The binder covers a largely helical surface of Prp, a ribosomal processing cysteine protease from Staphylococcus, where nonpolar side chains lie among serines, threonines and several charged residues. It is a minibinder of 66 residues and meets this surface with two helices. All structures and binding effects described here are predicted by computation, not measured.

Target sequence: MNIIVHVNILKRTIESRIYGYEVLGHADYDDYGYDIVCASISTLIFTAINSLEGVAKYKENELSIKMAENGYMFFSLPINDEDTRLNIANIILKITFIGLSSLEKEYGRYINIKTVISNI

Starting binder sequence: SKEEKELIQEIIKAAKDGLKKVRKYFEEKKNSSDPEEAQRLLAGFAYGEAYIFRAIEEILEEEEKQ

Folding the sequences together gives this model.
Amino acid sequence: MNIIVHVNILKRTIESRIYGYEVLGHADYDDYGYDIVCASISTLIFTAINSLEGVAKYKENELSIKMAENGYMFFSLPINDEDTRLNIANIILKITFIGLSSLEKEYGRYINIKTVISNI
Amino acid sequence: SKEEKELIQEIIKAAKDGLKKVRKYFEEKKNSSDPEEAQRLLAGFAYGEAYIFRAIEEILEEEEKQ
Repeated sequence: MNIIVHVNILKRTIESRIYGYEVLGHADYDDYGYDIVCASISTLIFTAINSLEGVAKYKENELSIKMAENGYMFFSLPINDEDTRLNIANIILKITFIGLSSLEKEYGRYINIKTVISNI
Repeated sequence: SKEEKELIQEIIKAAKDGLKKVRKYFEEKKNSSDPEEAQRLLAGFAYGEAYIFRAIEEILEEEEKQ
């Protein structure tokens, strides 16, 4: 059984800052179930969202948060390059990136991280 | 920079507060899960927590290099 969690780092261009994260969980099974990797990823993503709300002062409805029962998680910063909250947000999202990268180094059979360029 | 270090301290405080909420979520899930699953969920939380603070230390170390 192949259980690989896919993490997409969202950027608008290769040179721009990270504006969000998308996690696609999968498939099953069993039991061991998600397990350590999924709980670690959930911890990293939930803490990023809590910090964006509590420190950077984004409102929940500004973050386009989506969570689904199949392990899907998504959030993104609003499009506004002049937002004064971006200094704090950039540090928060860098913490998340470094943490996910460390997880991938230790559990690389279970997690794949890639950068997705999205212009929406 | 000095301003970036001050922002990081605020983020450390918020990370600690956010991790309390996440820990509570996993503790509630532990009470409703079988013991082996609960042990794996708590281990995953502990790894995630460690990765967060390791990342913060890396950023602080980068700021101290000049």

Each trial applies one or more substitutions to the working design, the best binder so far, and is compared with it.

## Trial 1: L41M+A55P

The predicted affinity of the L41M+A55P variant comes out far behind that of the starting design. Binder Leu41 originally grazes target Ala39, while binder Ala55 rests against target Ile95 and Ile98. The variant has no reliable pose from which to read new contacts. Proline lacks the amide hydrogen that a helix needs, so disruption of the second helix is a plausible cause, although the substitutions are not tested separately.

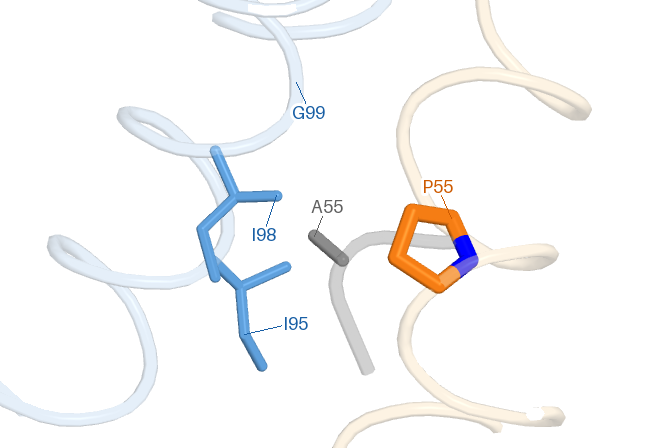
A55P is shown near target Ile95, Ile98 and Gly99, with the old side chain gray, the new one orange and the target's residues blue. These views use one predicted model apiece and draw its polar contacts as dashes; a bond that most other predictions lack is treated as absent in the text.

## Trial 2: F26L+A55Q+I59L

F26L+A55Q+I59L produces much looser predicted binding. In the working design, binder Phe26 lies against target Ala39, and binder Ala55 and Ile59 share target Ile95 and Ile98, with Ile59 also reaching Lys94. The variant cannot be placed with confidence. A long, polar glutamine may fit poorly against the isoleucines, but either leucine could contribute.

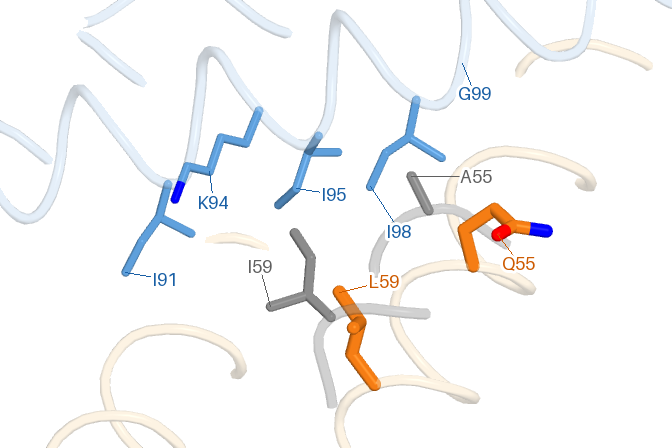
I59L and A55Q are shown with target Ile91, Lys94, Ile95 and Ile98.

## Trial 3: L19V+F45H+Y47N

The computed affinity conferred by L19V+F45H+Y47N roughly equals that of the working design. Binder His45 hydrogen-bonds to target Thr43, where phenylalanine had packed, and binder Asn47 exchanges the tyrosine's contact with target Ile36 for a hydrogen bond to Ser40. Binder Val19, like the leucine before it, only brushes the target. The new polar contacts may offset the lost packing, and the working design stays as it is.

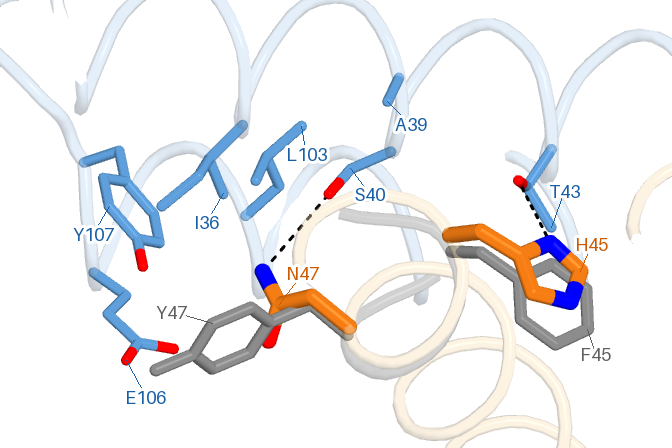
Y47N and F45H are shown with target Ile36, Ser40, Thr43 and neighboring residues.

## Trial 4: G18A

G18A strengthens the predicted association with the target and is carried forward. Binder Gly18 makes only glancing contact with target Asn50, whereas alanine packs against both Thr47 and Asn50. The added methyl group probably fills a small gap, and alanine also favors a helix more than glycine does. Elsewhere, binder Tyr47 gains contact with target Tyr107, and binder Ile8 loses target Ile91.

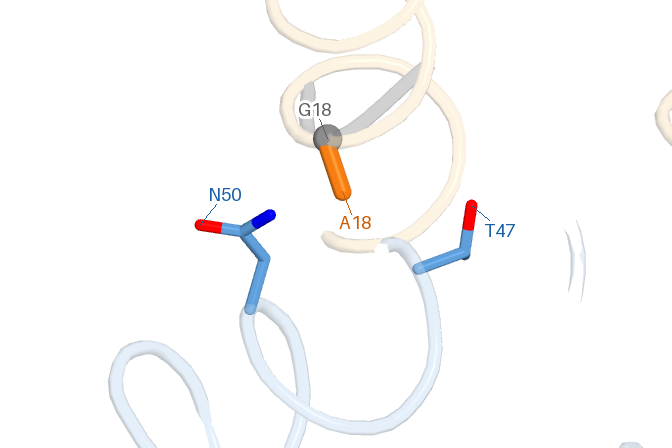
G18A is shown beside target Thr47 and Asn50.

## Trial 5: V22S+L41I+F45L

With V22S+L41I+F45L, modelled binding suffers. Binder Val22 packs against target Thr43 and Phe46; serine keeps Phe46 but meets Thr43 through a hydrogen bond to its backbone. At binder position 45, leucine lies on target Ala39 in place of Thr43, and position 41 remains marginal. Reduced nonpolar cover over Thr43 may explain the loss, though the first helix also shifts its contacts from target Ile91 toward Ile95.

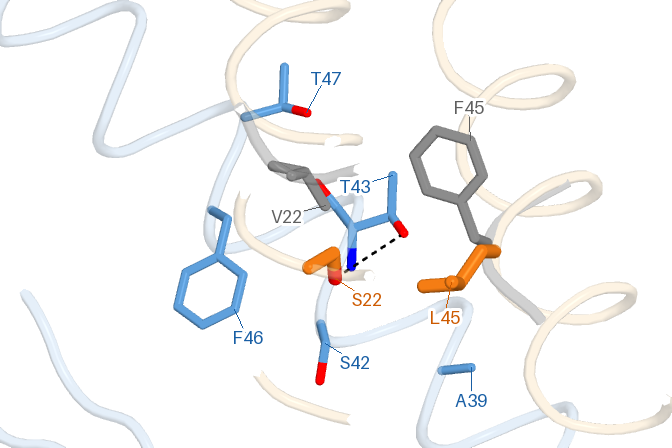
V22S and F45L are shown with target Ala39, Ser42, Thr43, Phe46 and Thr47.

## Trial 6: F26E

Set against the working design, the F26E variant comes out behind in predicted affinity. The binder's aromatic ring leaves target Ala39, and the glutamate hydrogen-bonds to target Ser42. The first helix rearranges its contacts as in the previous trial. A carboxylate is costly to strip of water, and its hydrogen bond apparently does not repay the loss of nonpolar packing.

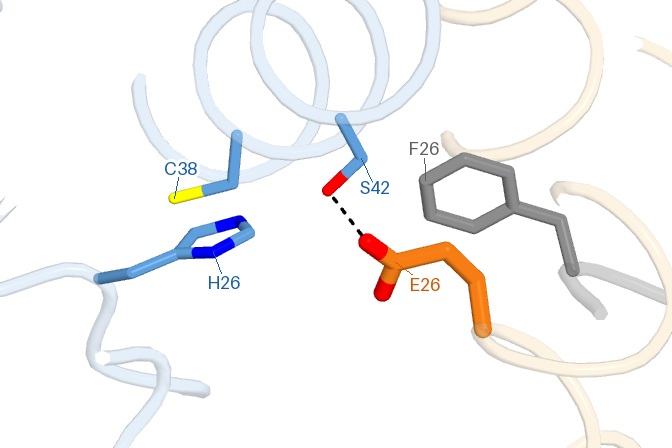
F26E is shown near target His26, Cys38 and Ser42, with the old binder laid onto the new pose.

## Trial 7: Y25F+I59V

Y25F+I59V yields looser computed binding. Binder Tyr25 rests on target Phe46, but phenylalanine holds no lasting contact there. Shortening binder Ile59 to valine preserves contact with target Lys94 while giving up Ile95 and Ile98. Both substitutions remove packing against hydrophobic residues, so either could account for the decline, which new contacts elsewhere do not prevent.

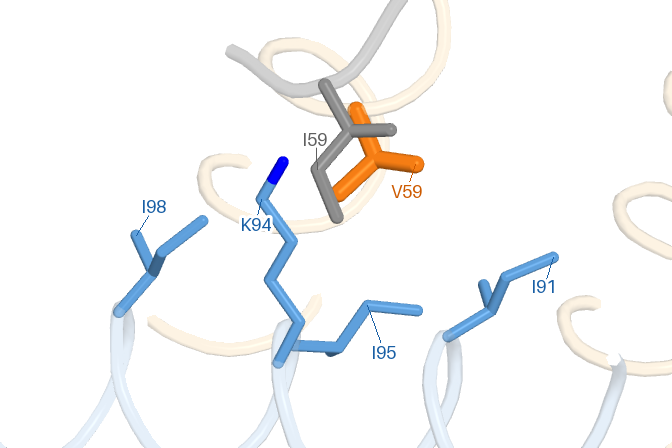
I59V is shown with target Ile91, Lys94, Ile95 and Ile98.

## Trial 8: G44Q+Y51N+A55Y

The affinity expected from G44Q+Y51N+A55Y trails that of the working design by a wide margin. Beforehand, binder Gly44 makes a backbone hydrogen bond to target Ser40, and binder Tyr51 spans target Gly99, Ser102, Leu103 and Glu106. No dependable pose emerges for the variant. It removes that broad ring and enlarges both Gly44 and Ala55 of the binder, so lost packing and crowding are both possible causes.

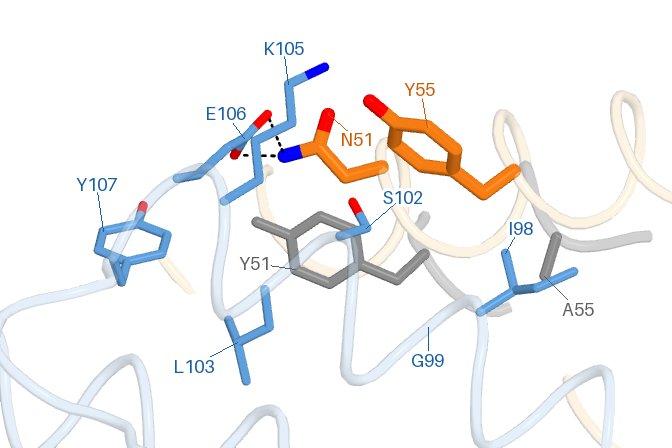
Y51N and A55Y are shown with target Ile98, Gly99, Ser102, Leu103 and Glu106.

## Trial 9: Y47I+R54E+I56M

Y47I+R54E+I56M greatly strengthens the modelled association, and all three substitutions enter the working design. Binder Ile47 still packs against target Tyr107 but loses the tyrosine's hydrogen bond to it and the contact with Ile36. Binder Glu54 gives up the arginine's faint contact with target Glu106, and binder Met56 only skims target Ile95.

These local losses do not explain the gain. The binder may be seated better overall, since its Leu19 now packs against target Thr47 and its Phe26 against Thr43, but no single substitution can be credited.

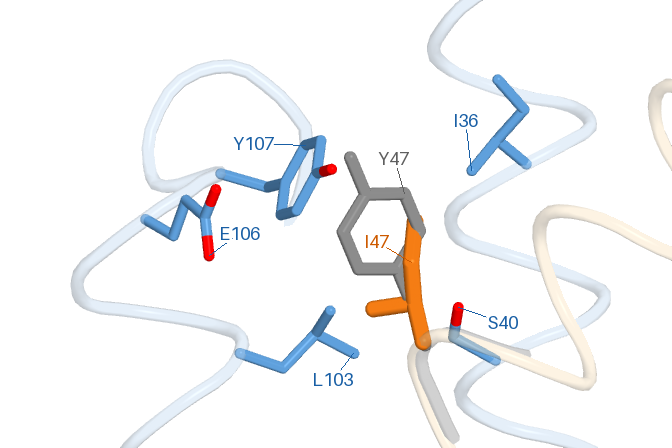
Y47I is shown with target Ile36, Ser40, Leu103, Glu106 and Tyr107.

## Trial 10: R40Y+F45Q+A55V

Under R40Y+F45Q+A55V, predicted binding suffers severely. Binder Arg40 forms a salt bridge with target Asp35 and lies along Tyr32 and Ile36, while binder Phe45 covers target Thr43. The variant's position on the target is uncertain. Tyrosine cannot supply the positive charge, glutamine is more polar than the ring it replaces, and valine at binder position 55 may crowd target Ile95 and Ile98.

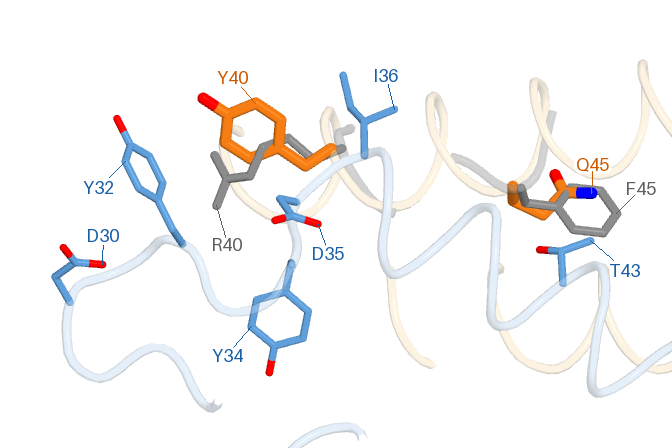
R40Y and F45Q are shown with target Asp30, Tyr32, Asp35, Ile36 and Thr43.

## Trial 11: Y51F

The Y51F variant comes out about even with the working design in computed affinity and is not adopted. Removing the binder's hydroxyl eliminates a hydrogen bond to target Glu106, but the ring still lies across Gly99, Ser102 and Leu103 and now packs against Glu106 too. This isolated substitution suggests that the hydroxyl adds little to what the ring provides.

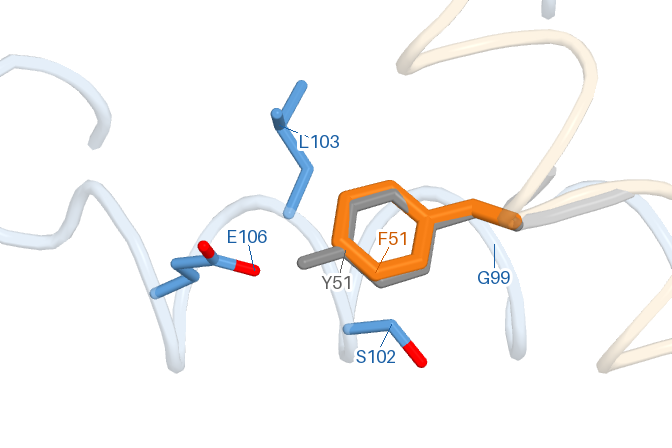
Y51F is shown with target Gly99, Ser102, Leu103 and Glu106.

## Trial 12: I11N+F26Y+G44I

I11N+F26Y+G44I produces far looser modelled binding. In the working design, binder Ile11 sits against target Ile88 and Ile91, binder Phe26 against Ala39 and Thr43, and binder Gly44 against Ser40. No trustworthy complex is obtained for the variant. Asparagine is a poor chemical match for isoleucines, and a branched side chain may not fit where glycine stood, but their effects cannot be separated from that of the tyrosine.

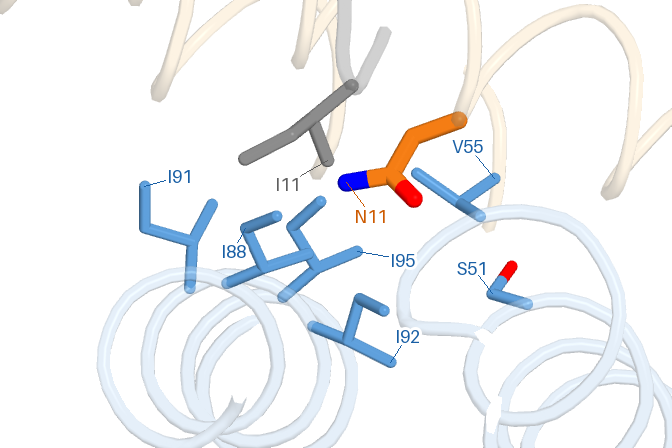
I11N is shown with target Val55, Ile88, Ile91, Ile92 and Ile95.

## Trial 13: G44Y

The predicted affinity conferred by G44Y falls far below that of the working design. The backbone of binder Gly44 approaches closely enough to hydrogen-bond to target Ser40, and with tyrosine no convincing pose remains. Because the substitution stands alone, the loss belongs to this position. There is probably too little room for a large side chain, which also fits the results for the variants carrying glutamine or isoleucine here.

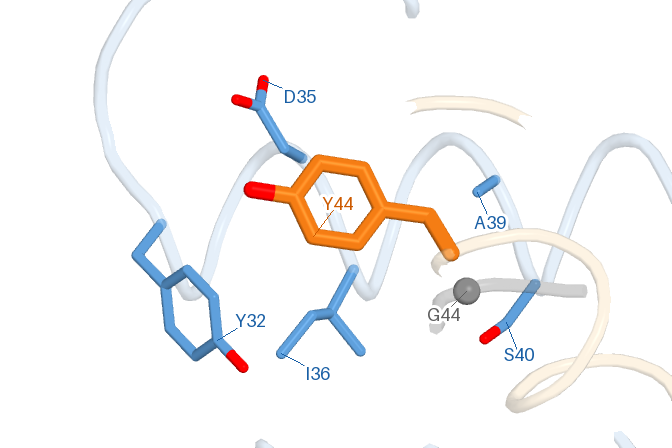
G44Y is shown with target Tyr32, Asp35, Ile36, Ala39 and Ser40.

## Trial 14: A15V+E36K

A15V+E36K strengthens the computed association, and both substitutions are retained. Binder Glu36 has no stable partner, whereas lysine forms a salt bridge with target Asp30. Binder Val15 keeps the alanine's light contacts with target Thr47 and Ser51 and just reaches Ile95. Reversing the charge beside an acidic loop is an attractive explanation, although the extra nonpolar bulk may share in the gain.

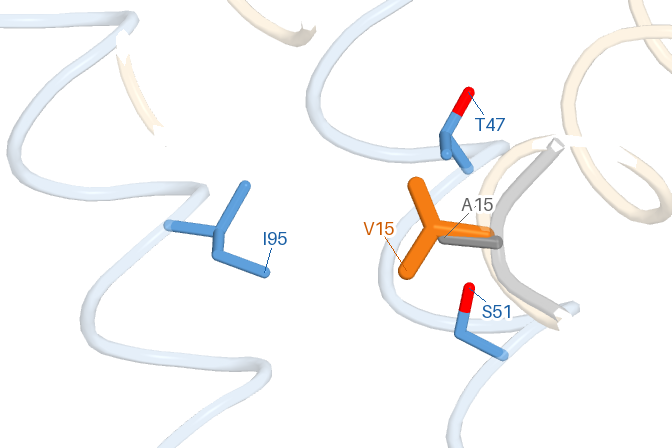
A15V is shown with target Thr47, Ser51 and Ile95.

## Trial 15: I11Q+G48A

With I11Q+G48A, binding is predicted to suffer. Binder Gln11 keeps the isoleucine's contacts with target Ile88 and Ile91 but brings a polar amide to that greasy patch. Binder Gly48 lightly meets target Ser40, Thr43 and Leu44, and alanine presses on the first two, while binder Phe26 loses target Ala39. Either the polarity or the added methyl group could be responsible.

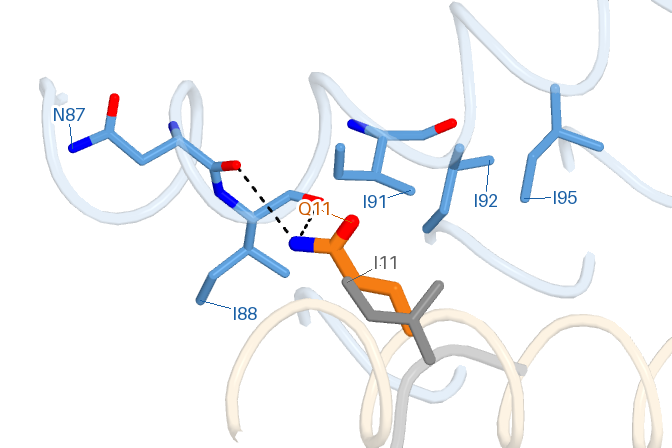
I11Q is shown with target Asn87, Ile88, Ile91, Ile92 and Ile95.

## Trial 16: E10F+V22T+Y51F

The predicted affinity of the E10F+V22T+Y51F variant comes out roughly even, leaving the working design unchanged. Binder Phe10 packs against target Val55, which glutamate only grazed. Binder Thr22 keeps target Thr43 and trades the valine's packing on Phe46 and Thr47 for hydrogen bonds to Thr47 and Asn50. Binder Phe51 covers much the same surface as tyrosine. The substitutions may each be neutral, or their effects may cancel.

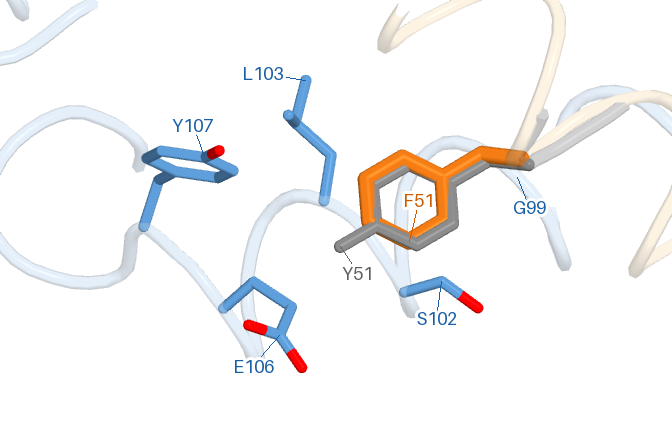
Y51F is shown with target Gly99, Ser102, Leu103, Glu106 and Tyr107.

## What the target asks of a binder

The best design overall carries A15V+G18A+E36K+Y47I+R54E+I56M. It has a confidently modelled interface and is predicted to bind far better than the starting design.

Final binder sequence: SKEEKELIQEIIKAVKDALKKVRKYFEEKKNSSDPKEAQRLLAGFAIGEAYIFEAMEEILEEEEKQ

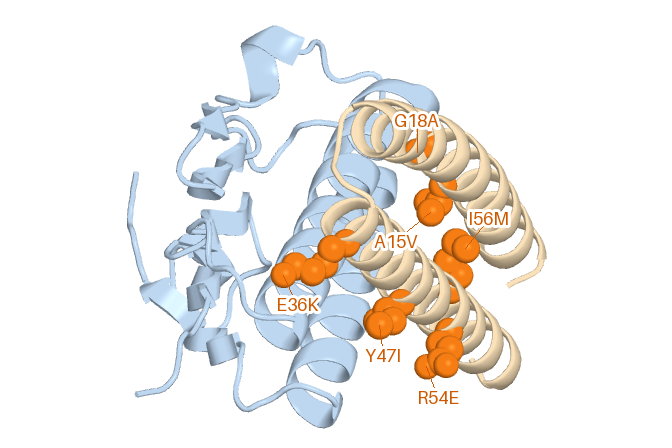
The whole final complex is shown with the target pale blue, the binder pale orange and the side chains that differ from the start as orange spheres.

The predictions favor nonpolar side chains over the target's isoleucines: binder Ile11 on Ile88 and Ile91, and binder Ala55 and Ile59 on Ile95 and Ile98. Along the target helix running from Ala39 to Asn50, they favor alanine over glycine at binder position 18 and phenylalanine over glutamate at 26, with Val22, Tyr25, Phe45 and Ile52 supplying further packing. Either tyrosine or phenylalanine serves at binder position 51, over target Leu103. At the edges, the favored design matches charges, with binder Lys36 and Arg40 facing target Asp30 and Asp35, and binder Glu62 facing target Lys94.

The clearest thing to avoid is a large side chain in place of binder Gly44. Replacing binder Ala55, adding polarity at position 11 or enlarging Gly48 also accompanies weaker predicted binding, though only in combination with other substitutions. No variant that trades packing for new hydrogen bonds comes out ahead, so the predictions favor keeping the close nonpolar fit.